The chemical problem at this site is how to cover a stretch of mostly aliphatic side chains without stranding the serines, arginines and aspartate that lie among them. Burying the first kind is usually favorable, while the others need either water or a partner. The target is a PAS domain-containing protein from Thalassobaculum, possibly just one domain of it, and the binder is a 72-residue minibinder.

Target sequence: MALRESWPGAFLGEPPARDMRLEAERVATGLVEGDRRELDRLFDTMDSNAPELVWSPDQAELSCDILGFLRRYWIERKRGDDLPLSSGIDAMDLVPALGYVMLMEPMDGGSDFLYRVYGSRIVDYSKTEMTGKRVWDVPSPLVAAYFMATYKAVCIRREPLYTFHRSRLAQFHAQWERLILPFANADGQIDRLLVGNVPRLQR

Starting binder: MISLEEFAVLLDLYDILKKQFPDISDEEAVRIFRAFIRRYRRDNPDQPRLTLANAEFIRELFREFLREWERQ

Predicted starting complex, target first:
């Protein structure tokens, strides 16, 4: 029922609310189109250096051995122009990277993502266990919007995304390299993102 | 189908391995895991999967396996 109820707040002309979901949508749209203006504004708001992003990185663009392994894992499972099947993801195959992987499940039509797997080495650096939680549960709304934007953009473009950002925020005290790898179900819908998330101490 | 229980058990074993050998290379870690899983599946043919119900038993076997590995 979309019927209007008599609601006192409604007749008071409440101001438009900005929320981080709209911010994440704007940033994601920009990333898909190669326009960084909204991303750069988000990081200016956080007083942080803008991240580096590379769509569909080749092996030479990944100096991190963990991310290089994950790229090869994804390439080997690609089915011509089709994304690899999520049903083929096997923890035993991922042992070289296991402490650094996250397995993300799109929720609410892609408006949120659930952390199904959250590597223990990521916990060691972040001091936060995210298994079973959602991206919007990340304590910093601006950081959550950044993560959301990257995951949304990957789901739209249906190709890998490499990101590098510096964490000067309380919950991230390191340099983070990510490789976001889309996997699809048998119907061709992206139902998993396999993410390598590798910290380095910032000195 | 993704087995989240296998992920959980393997992450637990990964913690044990990194605590025992904090500077271990990724290549050596893979060799240890594959050798352990092969032995575990051989010795437990009726229940070859890593499950939460057997996690303590599997952890004990893995710690013993790592002690054997260190002696080589």
């Amino acid at each position: 029922m979309a019927l209007r109820e008599s609601w006192p707040g409604a007749f008071l002309g409440e101001p438009p609310a900005r929320d981080m979901r709209l911010e994440a949508e704007r940033v994601a749209t920009g990333l898909v189109e190669g326009d960084r203006r909204e991303l750069d504004r988000l990081f200016d708001t956080m007083d942080s250096n803008a991240p580096e992003l590379v769509w569909s990185p080749d092996q030479a663009e990944l100096s991190c051995d963990i991310l290089g392994f994950l790229r090869r894992y994804w390439i080997e499972r690609k089915r011509g122009d089709d994304l690899p099947l999520s049903s083929g993801i096997d923890a035993m195959d991922l042992v070289p990277a296991l402490g650094y992987v996250m397995l993300m499940e799109p929720m609410d039509g892609g408006s949120d993502f659930l952390y199904r797997v959250y590597g223990s080495r990521i916990v060691d650096y972040s001091k936060t266990e995210m298994t079973g939680k959602r991206v919007w549960d990340v304590p910093s709304p601006l950081v959550a919007a950044y993560f959301m934007a990257t995951y949304k953009a990957v789901c739209i473009r249906r190709e890998p995304l490499y990101t590098f950002h510096r964490s000067r925020l309380a919950q991230f005290h390191a340099q983070w390299e990510r490789l976001i790898l889309p996997f699809a179900n048998a119907d061709g819908q992206i139902d998993r993102l396999l993410v390598g998330n590798v910290p380095r101490l910032q000195r | 189908m993704i087995s989240l229980e296998e992920f959980a058990v393997l992450l637990d074993l990964y913690d044990i391995l990194k605590k025992q050998f904090p500077d271990i290379s990724d290549e050596e870690a893979v060799r240890i895991f594959r050798a352990f899983i092969r032995r575990y599946r051989r010795d437990n043919p009726d229940q070859p999967r890593l499950t939460l119900a057997n996690a303590e038993f599997i952890r004990e076997l893995f710690r013993e396996f790592l002690r054997e590995w260190e002696r080589q």

Every structure and outcome here is a computed view of the interface, and none comes from a bench measurement.

At the outset, the binder's first helix lays Phe7, Leu10 and Leu11 across a hydrophobic patch that includes target Ala91, Leu94, Leu98 and Val117. Its second helix covers target Met92, Val95 and Pro96. Each mutant is made from, and judged against, the current lead, which is initially this design.

## Mutant 1: position 14

If I had to sum up the prediction for tyrosine 14 to glycine, it'd be "far worse". The tyrosine, on the first helix, rests against target Gly99 and Arg121, and without it the binder cannot be placed reliably. Glycine both removes the ring and tends to loosen a helix, and either could be responsible.

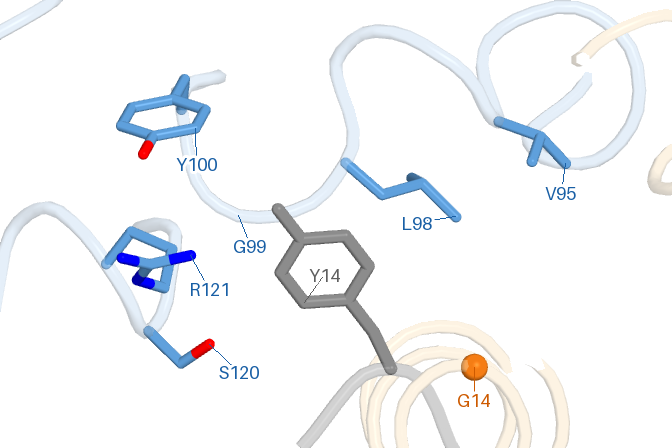
Tyrosine 14 to glycine near target Gly99 and Arg121, with the old side chain in gray, the new residue in orange and the target's residues in blue. Here and below, any dashes link polar atoms that lie close in one sampled model; the text counts only contacts that most of the models share.

## Mutant 2: position 33

For phenylalanine 33 to tyrosine, the model expects binding to fall. Phe33, on the binder's second helix, touches target Val95, whereas the mutant has no convincing docked arrangement. The only addition is a hydroxyl, which I suspect is poorly accommodated in these nonpolar surroundings.

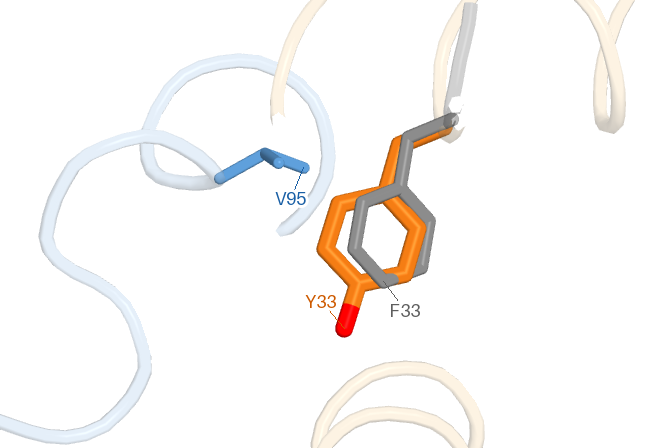
Phenylalanine 33 to tyrosine, laid onto the earlier design's pose beside target Val95.

## Mutant 3: position 33

Phenylalanine 33 to asparagine is predicted to leave the binder holding the target far less tightly. Again the complex is too uncertain to read. A short amide is probably a poor substitute for the ring against target Val95, adding polarity while giving up hydrophobic bulk. Phe33 stays.

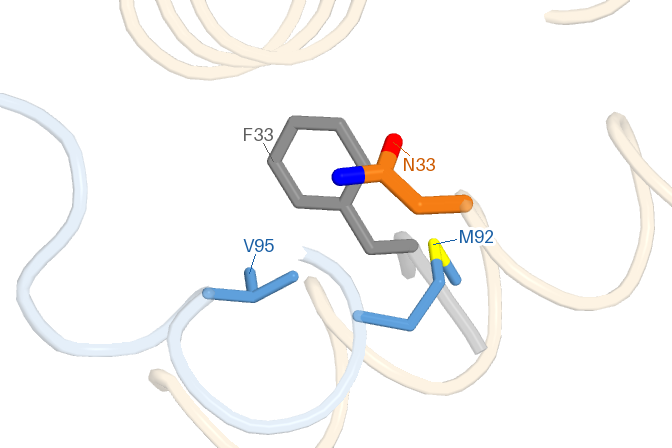
Phenylalanine 33 to asparagine, with target Met92 and Val95.

## Mutant 4: position 8

Carrying alanine 8 to proline, the binder forms a stronger predicted interaction than the current lead, and the edit is kept. Alanine has no consistent contact, but the proline ring meets target Val117. The binder's N-terminus also rearranges: Met1 settles against target Gly88 and Asp90, while Ile2 leaves target Ile89, Leu103 and Arg192 and makes a backbone hydrogen bond to Asp90. Proline usually disrupts helices, but near the start of this one it may favor a useful local shape.

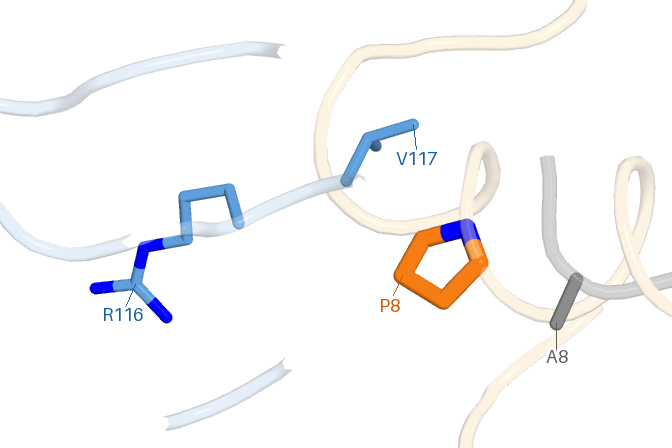
Alanine 8 to proline, with target Arg116 and Val117.

## Mutant 5: position 15

In a word, the forecast for aspartate 15 to histidine is "worse". The aspartate hydrogen-bonds from the first helix to target Ser120, which the histidine only grazes. A carboxylate is a good acceptor, and the bulkier ring presumably cannot reproduce its geometry.

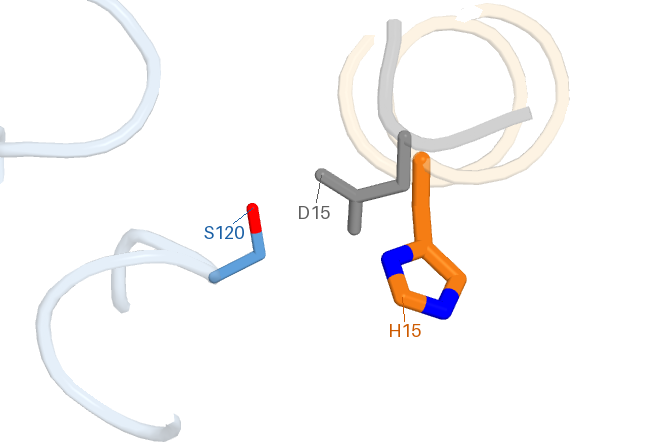
Aspartate 15 to histidine beside target Ser120.

## Mutant 6: position 4

With leucine 4 to valine, binding is expected to hold, and the lead is unchanged. Early in the first helix, Leu4 now reaches target Ser86, Ile89, Leu103 and Arg192, of which the shorter valine retains Ile89 and Leu103. Gains elsewhere may compensate: binder Glu5 forms a salt bridge with target Arg192, and binder Leu10 meets target Met92.

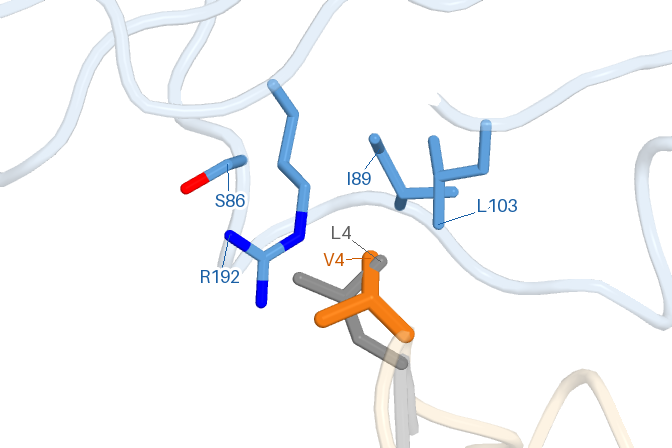
Leucine 4 to valine among target Ser86, Ile89, Leu103 and Arg192.

## Mutant 7: position 7

By the model's estimate, phenylalanine 7 to tryptophan leaves the binder less tightly bound. Both rings lie against target Ile89, Ala91, Leu94 and Val117, with the indole trading Asp90 for Leu98. However, binder Ile2 loses its backbone hydrogen bond with target Ala91, and binder Leu4 leaves target Ile89 and Arg192. The larger ring seems to fit at its neighbors' expense.

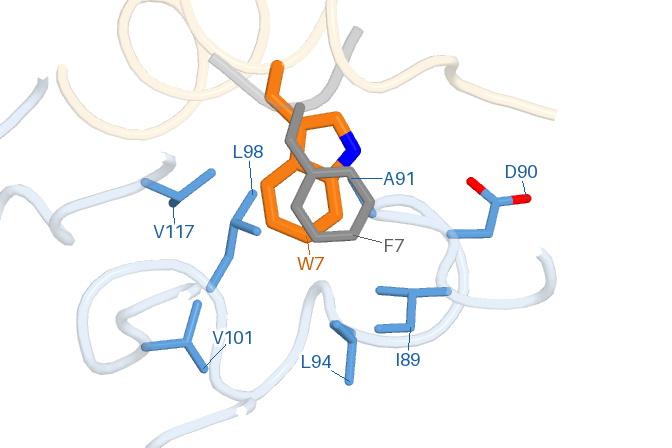
Phenylalanine 7 to tryptophan, with target Ile89, Ala91, Leu94, Leu98 and Val117.

## Mutant 8: position 30

With valine 30 to threonine, the computed interaction about matches that of the current lead, which keeps its valine. That second-helix residue sits against target Met92 and Val95, and the similarly shaped but more polar threonine only brushes them. Binder Leu10 picks up Met92, so the loss may be either offset or unimportant.

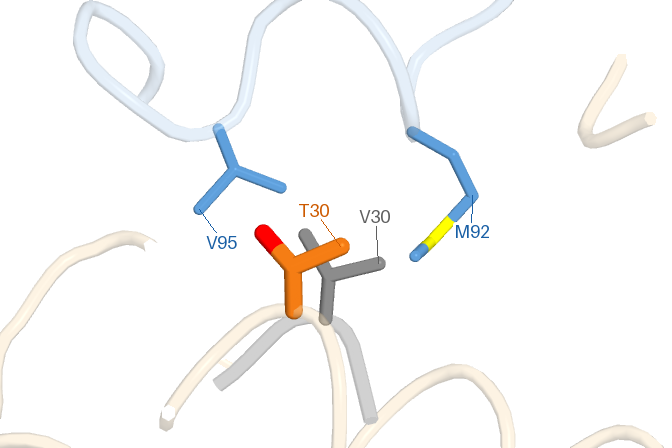
Valine 30 to threonine beside target Met92 and Val95.

## Mutant 9: position 33

My one-word summary of the prediction for phenylalanine 33 to tryptophan is "worse". The indole keeps the phenyl ring's contacts with target Met92 and Val95 and adds Leu98, while binder Asp26 gains Val95. Yet binder Met1 comes away from target Gly88 and Asp90, and binder Ile2 loses its hydrogen bond to Asp90. Extra bulk here may shift the binder enough to unseat its N-terminus.

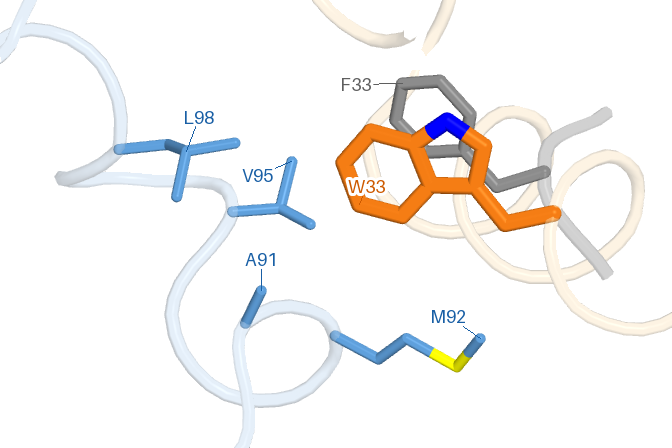
Phenylalanine 33 to tryptophan, with target Met92, Val95 and Leu98.

## Mutant 10: position 8

For proline 8 to valine, the model expects binding to fall sharply. Proline contacts target Val117, while the valine mutant has no dependable placement at all. Since valine is also hydrophobic and of similar size, I infer that proline's value lies largely in how it constrains the backbone.

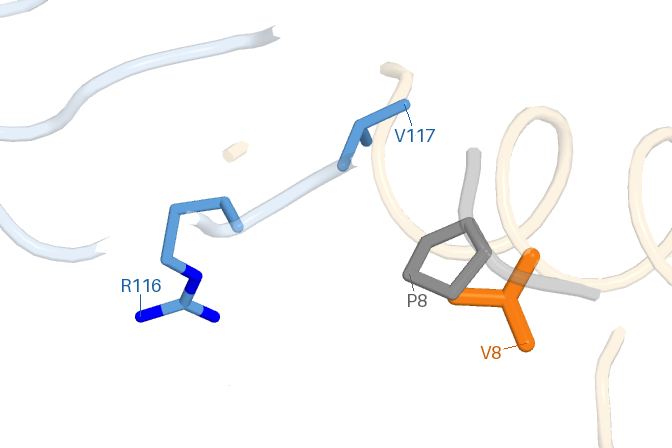
Proline 8 to valine near target Arg116 and Val117.

## Mutant 11: position 11

Leucine 11 to phenylalanine probably loosens the binder's hold, going by the prediction. Leucine touches target Leu98, and the ring extends that to Val117, Tyr118 and Gly119, with binder Tyr14 also gaining target Gly99. But the hydrogen bond from binder Asp15 to target Ser120 disappears, and the added packing apparently does not repay it.

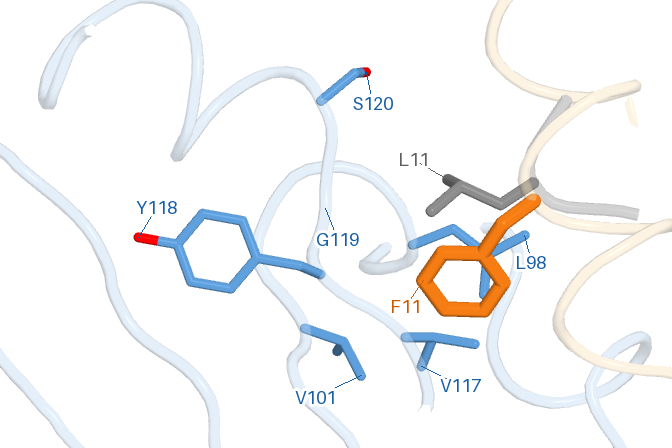
Leucine 11 to phenylalanine, with target Leu98, Val117, Tyr118, Gly119 and Ser120.

## Mutant 12: position 26

Carrying aspartate 26 to serine, the binder makes a stronger modelled interaction than the current lead and replaces it. Either residue, on the second helix, rests against target Pro96, so the contacts do not explain the gain. Removing a charge beside a nonpolar surface is one possibility.

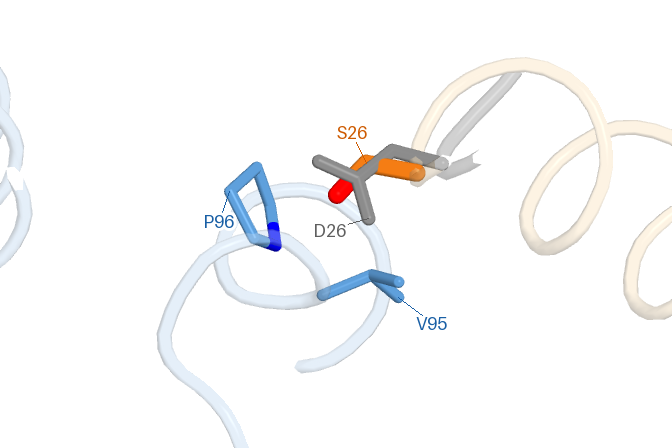
Aspartate 26 to serine beside target Val95 and Pro96.

## Mutant 13: position 4

For leucine 4 to valine, now alongside Ser26, the predicted verdict is "worse". As before, valine keeps target Ile89 and Leu103 but gives up Ser86 and Arg192. This time no new salt bridge or packing appears elsewhere, which may be why the same edit now has a cost.

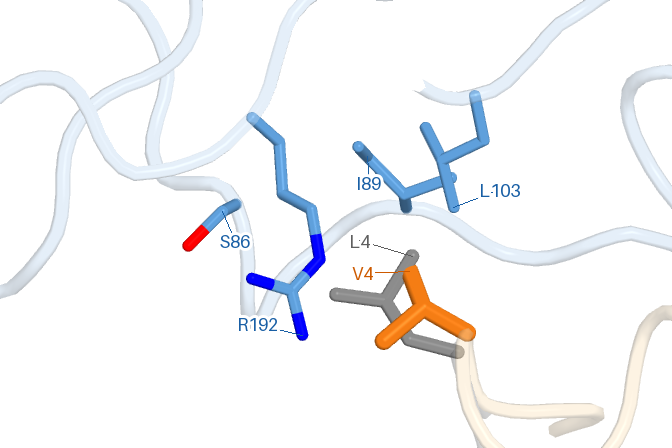
Leucine 4 to valine, with target Ser86, Ile89, Leu103 and Arg192.

## Mutant 14: position 7

When phenylalanine 7 to tryptophan is made in this lead, binding is expected to drop steeply. The indole keeps target Ala91, Leu94 and Val117 and exchanges Leu98 for Ile89. Binder Ile2 again loses its backbone bond with Ala91, and binder Leu4 parts from target Ser86 and Ile89. Similar damage in two backgrounds suggests that tryptophan crowds this end of the interface.

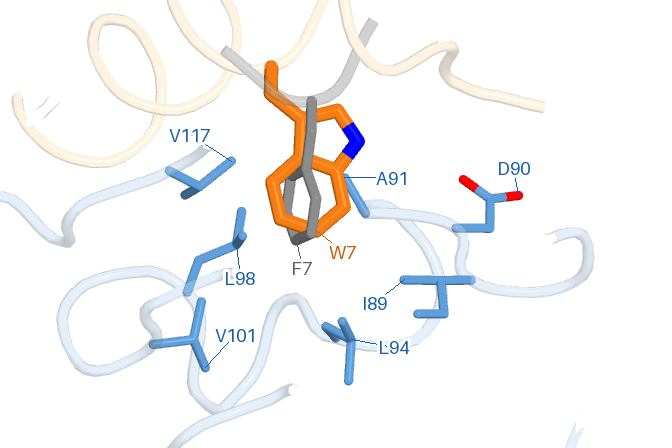
Phenylalanine 7 to tryptophan among target Ile89, Ala91, Leu94, Leu98 and Val117.

## Mutant 15: position 10

Leucine 10 to phenylalanine is predicted to leave the binder gripping the target much more tightly, and this mutant becomes the lead. Leucine contacts target Ala91 and Leu98, and phenylalanine retains both while adding Met92 and Val95. The broad ring appears well suited to spanning this hydrophobic surface, and it does so without costing contacts elsewhere.

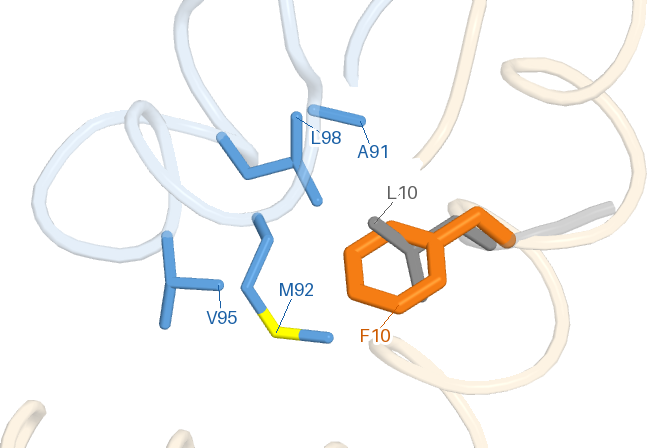
Leucine 10 to phenylalanine, with target Ala91, Met92, Val95 and Leu98.

## Mutant 16: positions 4, 7, 11 and 33

Carrying leucine 4 to valine, phenylalanine 7 to leucine, leucine 11 to histidine and phenylalanine 33 to leucine, the binder forms a stronger computed interaction than the current lead. All four edits go forward.

His11 keeps leucine's contact with target Leu98, adds Val117, Gly119 and Ser120, and hydrogen-bonds to the Ser120 backbone. The other side chains shrink. Val4 gives up target Ser86, Leu7 trades target Ile89 and Leu94 for Leu103 while retaining Ala91 and Val117, and Leu33 keeps target Met92 but not Val95.

Elsewhere, binder Glu5 gains a salt bridge to target Arg192, binder Pro8 and Tyr14 meet target Val117 and Val95 respectively, and binder Ile2 leaves target Met92. Histidine looks a natural match for the polar edge of the patch, but no single edit can be credited.

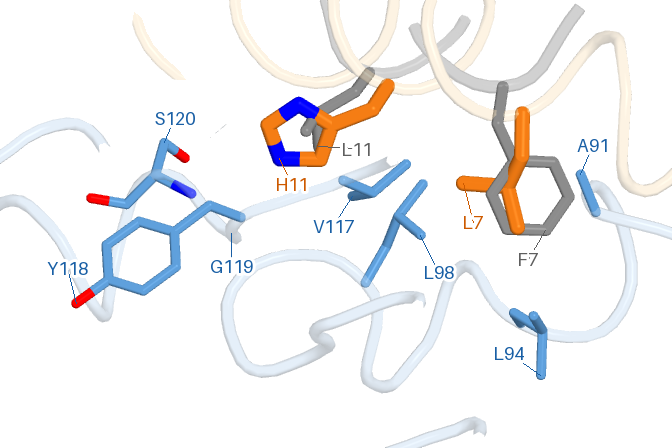
Phenylalanine 7 to leucine and leucine 11 to histidine, with target Ala91, Leu98, Val117, Gly119 and Ser120.

## Mutant 17: position 4

If I had to give the prediction for valine 4 to tyrosine one word, it'd be "neutral", so valine stays. Tyrosine keeps target Ile89 and Arg192, loses Leu103 and reaches Ser86 and Ser87, while binder Glu5 loses its salt bridge to Arg192. The gains and losses plausibly cancel.

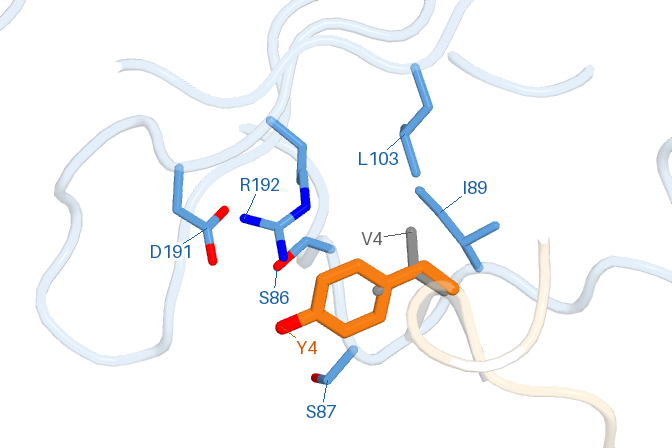
Valine 4 to tyrosine among target Ser86, Ser87, Ile89, Leu103 and Arg192.

## Mutant 18: positions 2, 11, 14 and 15

For isoleucine 2 to valine, histidine 11 to phenylalanine, tyrosine 14 to valine and aspartate 15 to glutamine together, the model expects binding to fall a long way. Val2 preserves the backbone bonds to target Asp90 and Ala91, and Gln15 still hydrogen-bonds to target Ser120. Phe11, however, loses Ser120 and has no polar atom to bond with its backbone. Val14 loses target Val95 and scarcely reaches Leu98. Positions 11 and 14 are my suspects, in line with the earlier single edits, though this mutant cannot separate the causes.

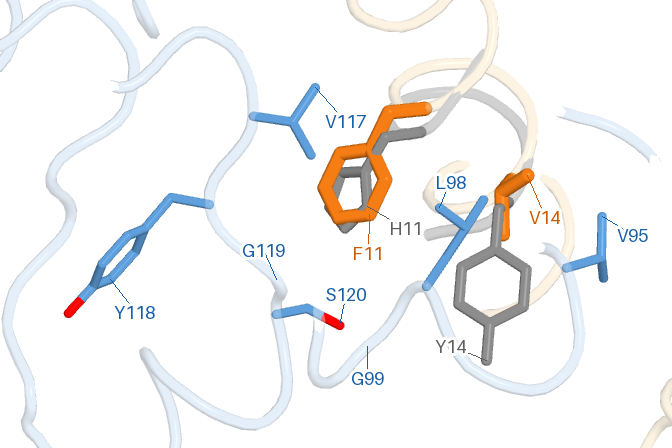
Histidine 11 to phenylalanine and tyrosine 14 to valine, with target Val95, Leu98, Val117, Gly119 and Ser120.

## What this target wants

The best design overall is mutant 16, predicted to bind far better than the start and modelled with a confident interface. It differs from the start by Val4, Leu7, Pro8, Phe10, His11, Ser26 and Leu33.

Final binder: MISVEELPVFHDLYDILKKQFPDISSEEAVRILRAFIRRYRRDNPDQPRLTLANAEFIRELFREFLREWERQ

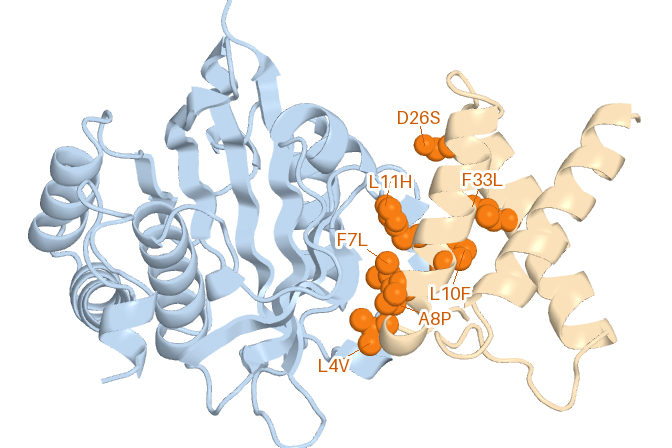
The whole final complex, with the target in pale blue, the binder in pale orange and the side chains that differ from the start as orange spheres.

The predictions favor a first helix with a hydrophobic center and polar partners at either end. The clearest single gain is phenylalanine at binder position 10, spanning target Ala91, Met92, Val95 and Leu98. Proline is preferred at 8, beside target Val117, and tyrosine is worth keeping at 14. At one end, binder Asp15 and His11 hydrogen-bond to target Ser120, although the histidine is supported only in combination. At the other, the backbone of binder Ile2 engages target Asp90 and Ala91, and binder Glu5 pairs with target Arg192.

On the second helix, the predictions favor serine over aspartate at 26 and a nonpolar residue of moderate size, phenylalanine or leucine, at 33. The same pair serves at 7 on the first helix. Position 30 tolerates threonine, and position 4 accepts several sizes, depending on the background.

They disfavor tryptophan at 7 or 33, polar groups at 33, valine at 8, phenylalanine at 11, histidine at 15 and small residues at 14. Against this target, added bulk is expected to help where it covers more of the hydrophobic patch while leaving the flanking hydrogen bonds intact.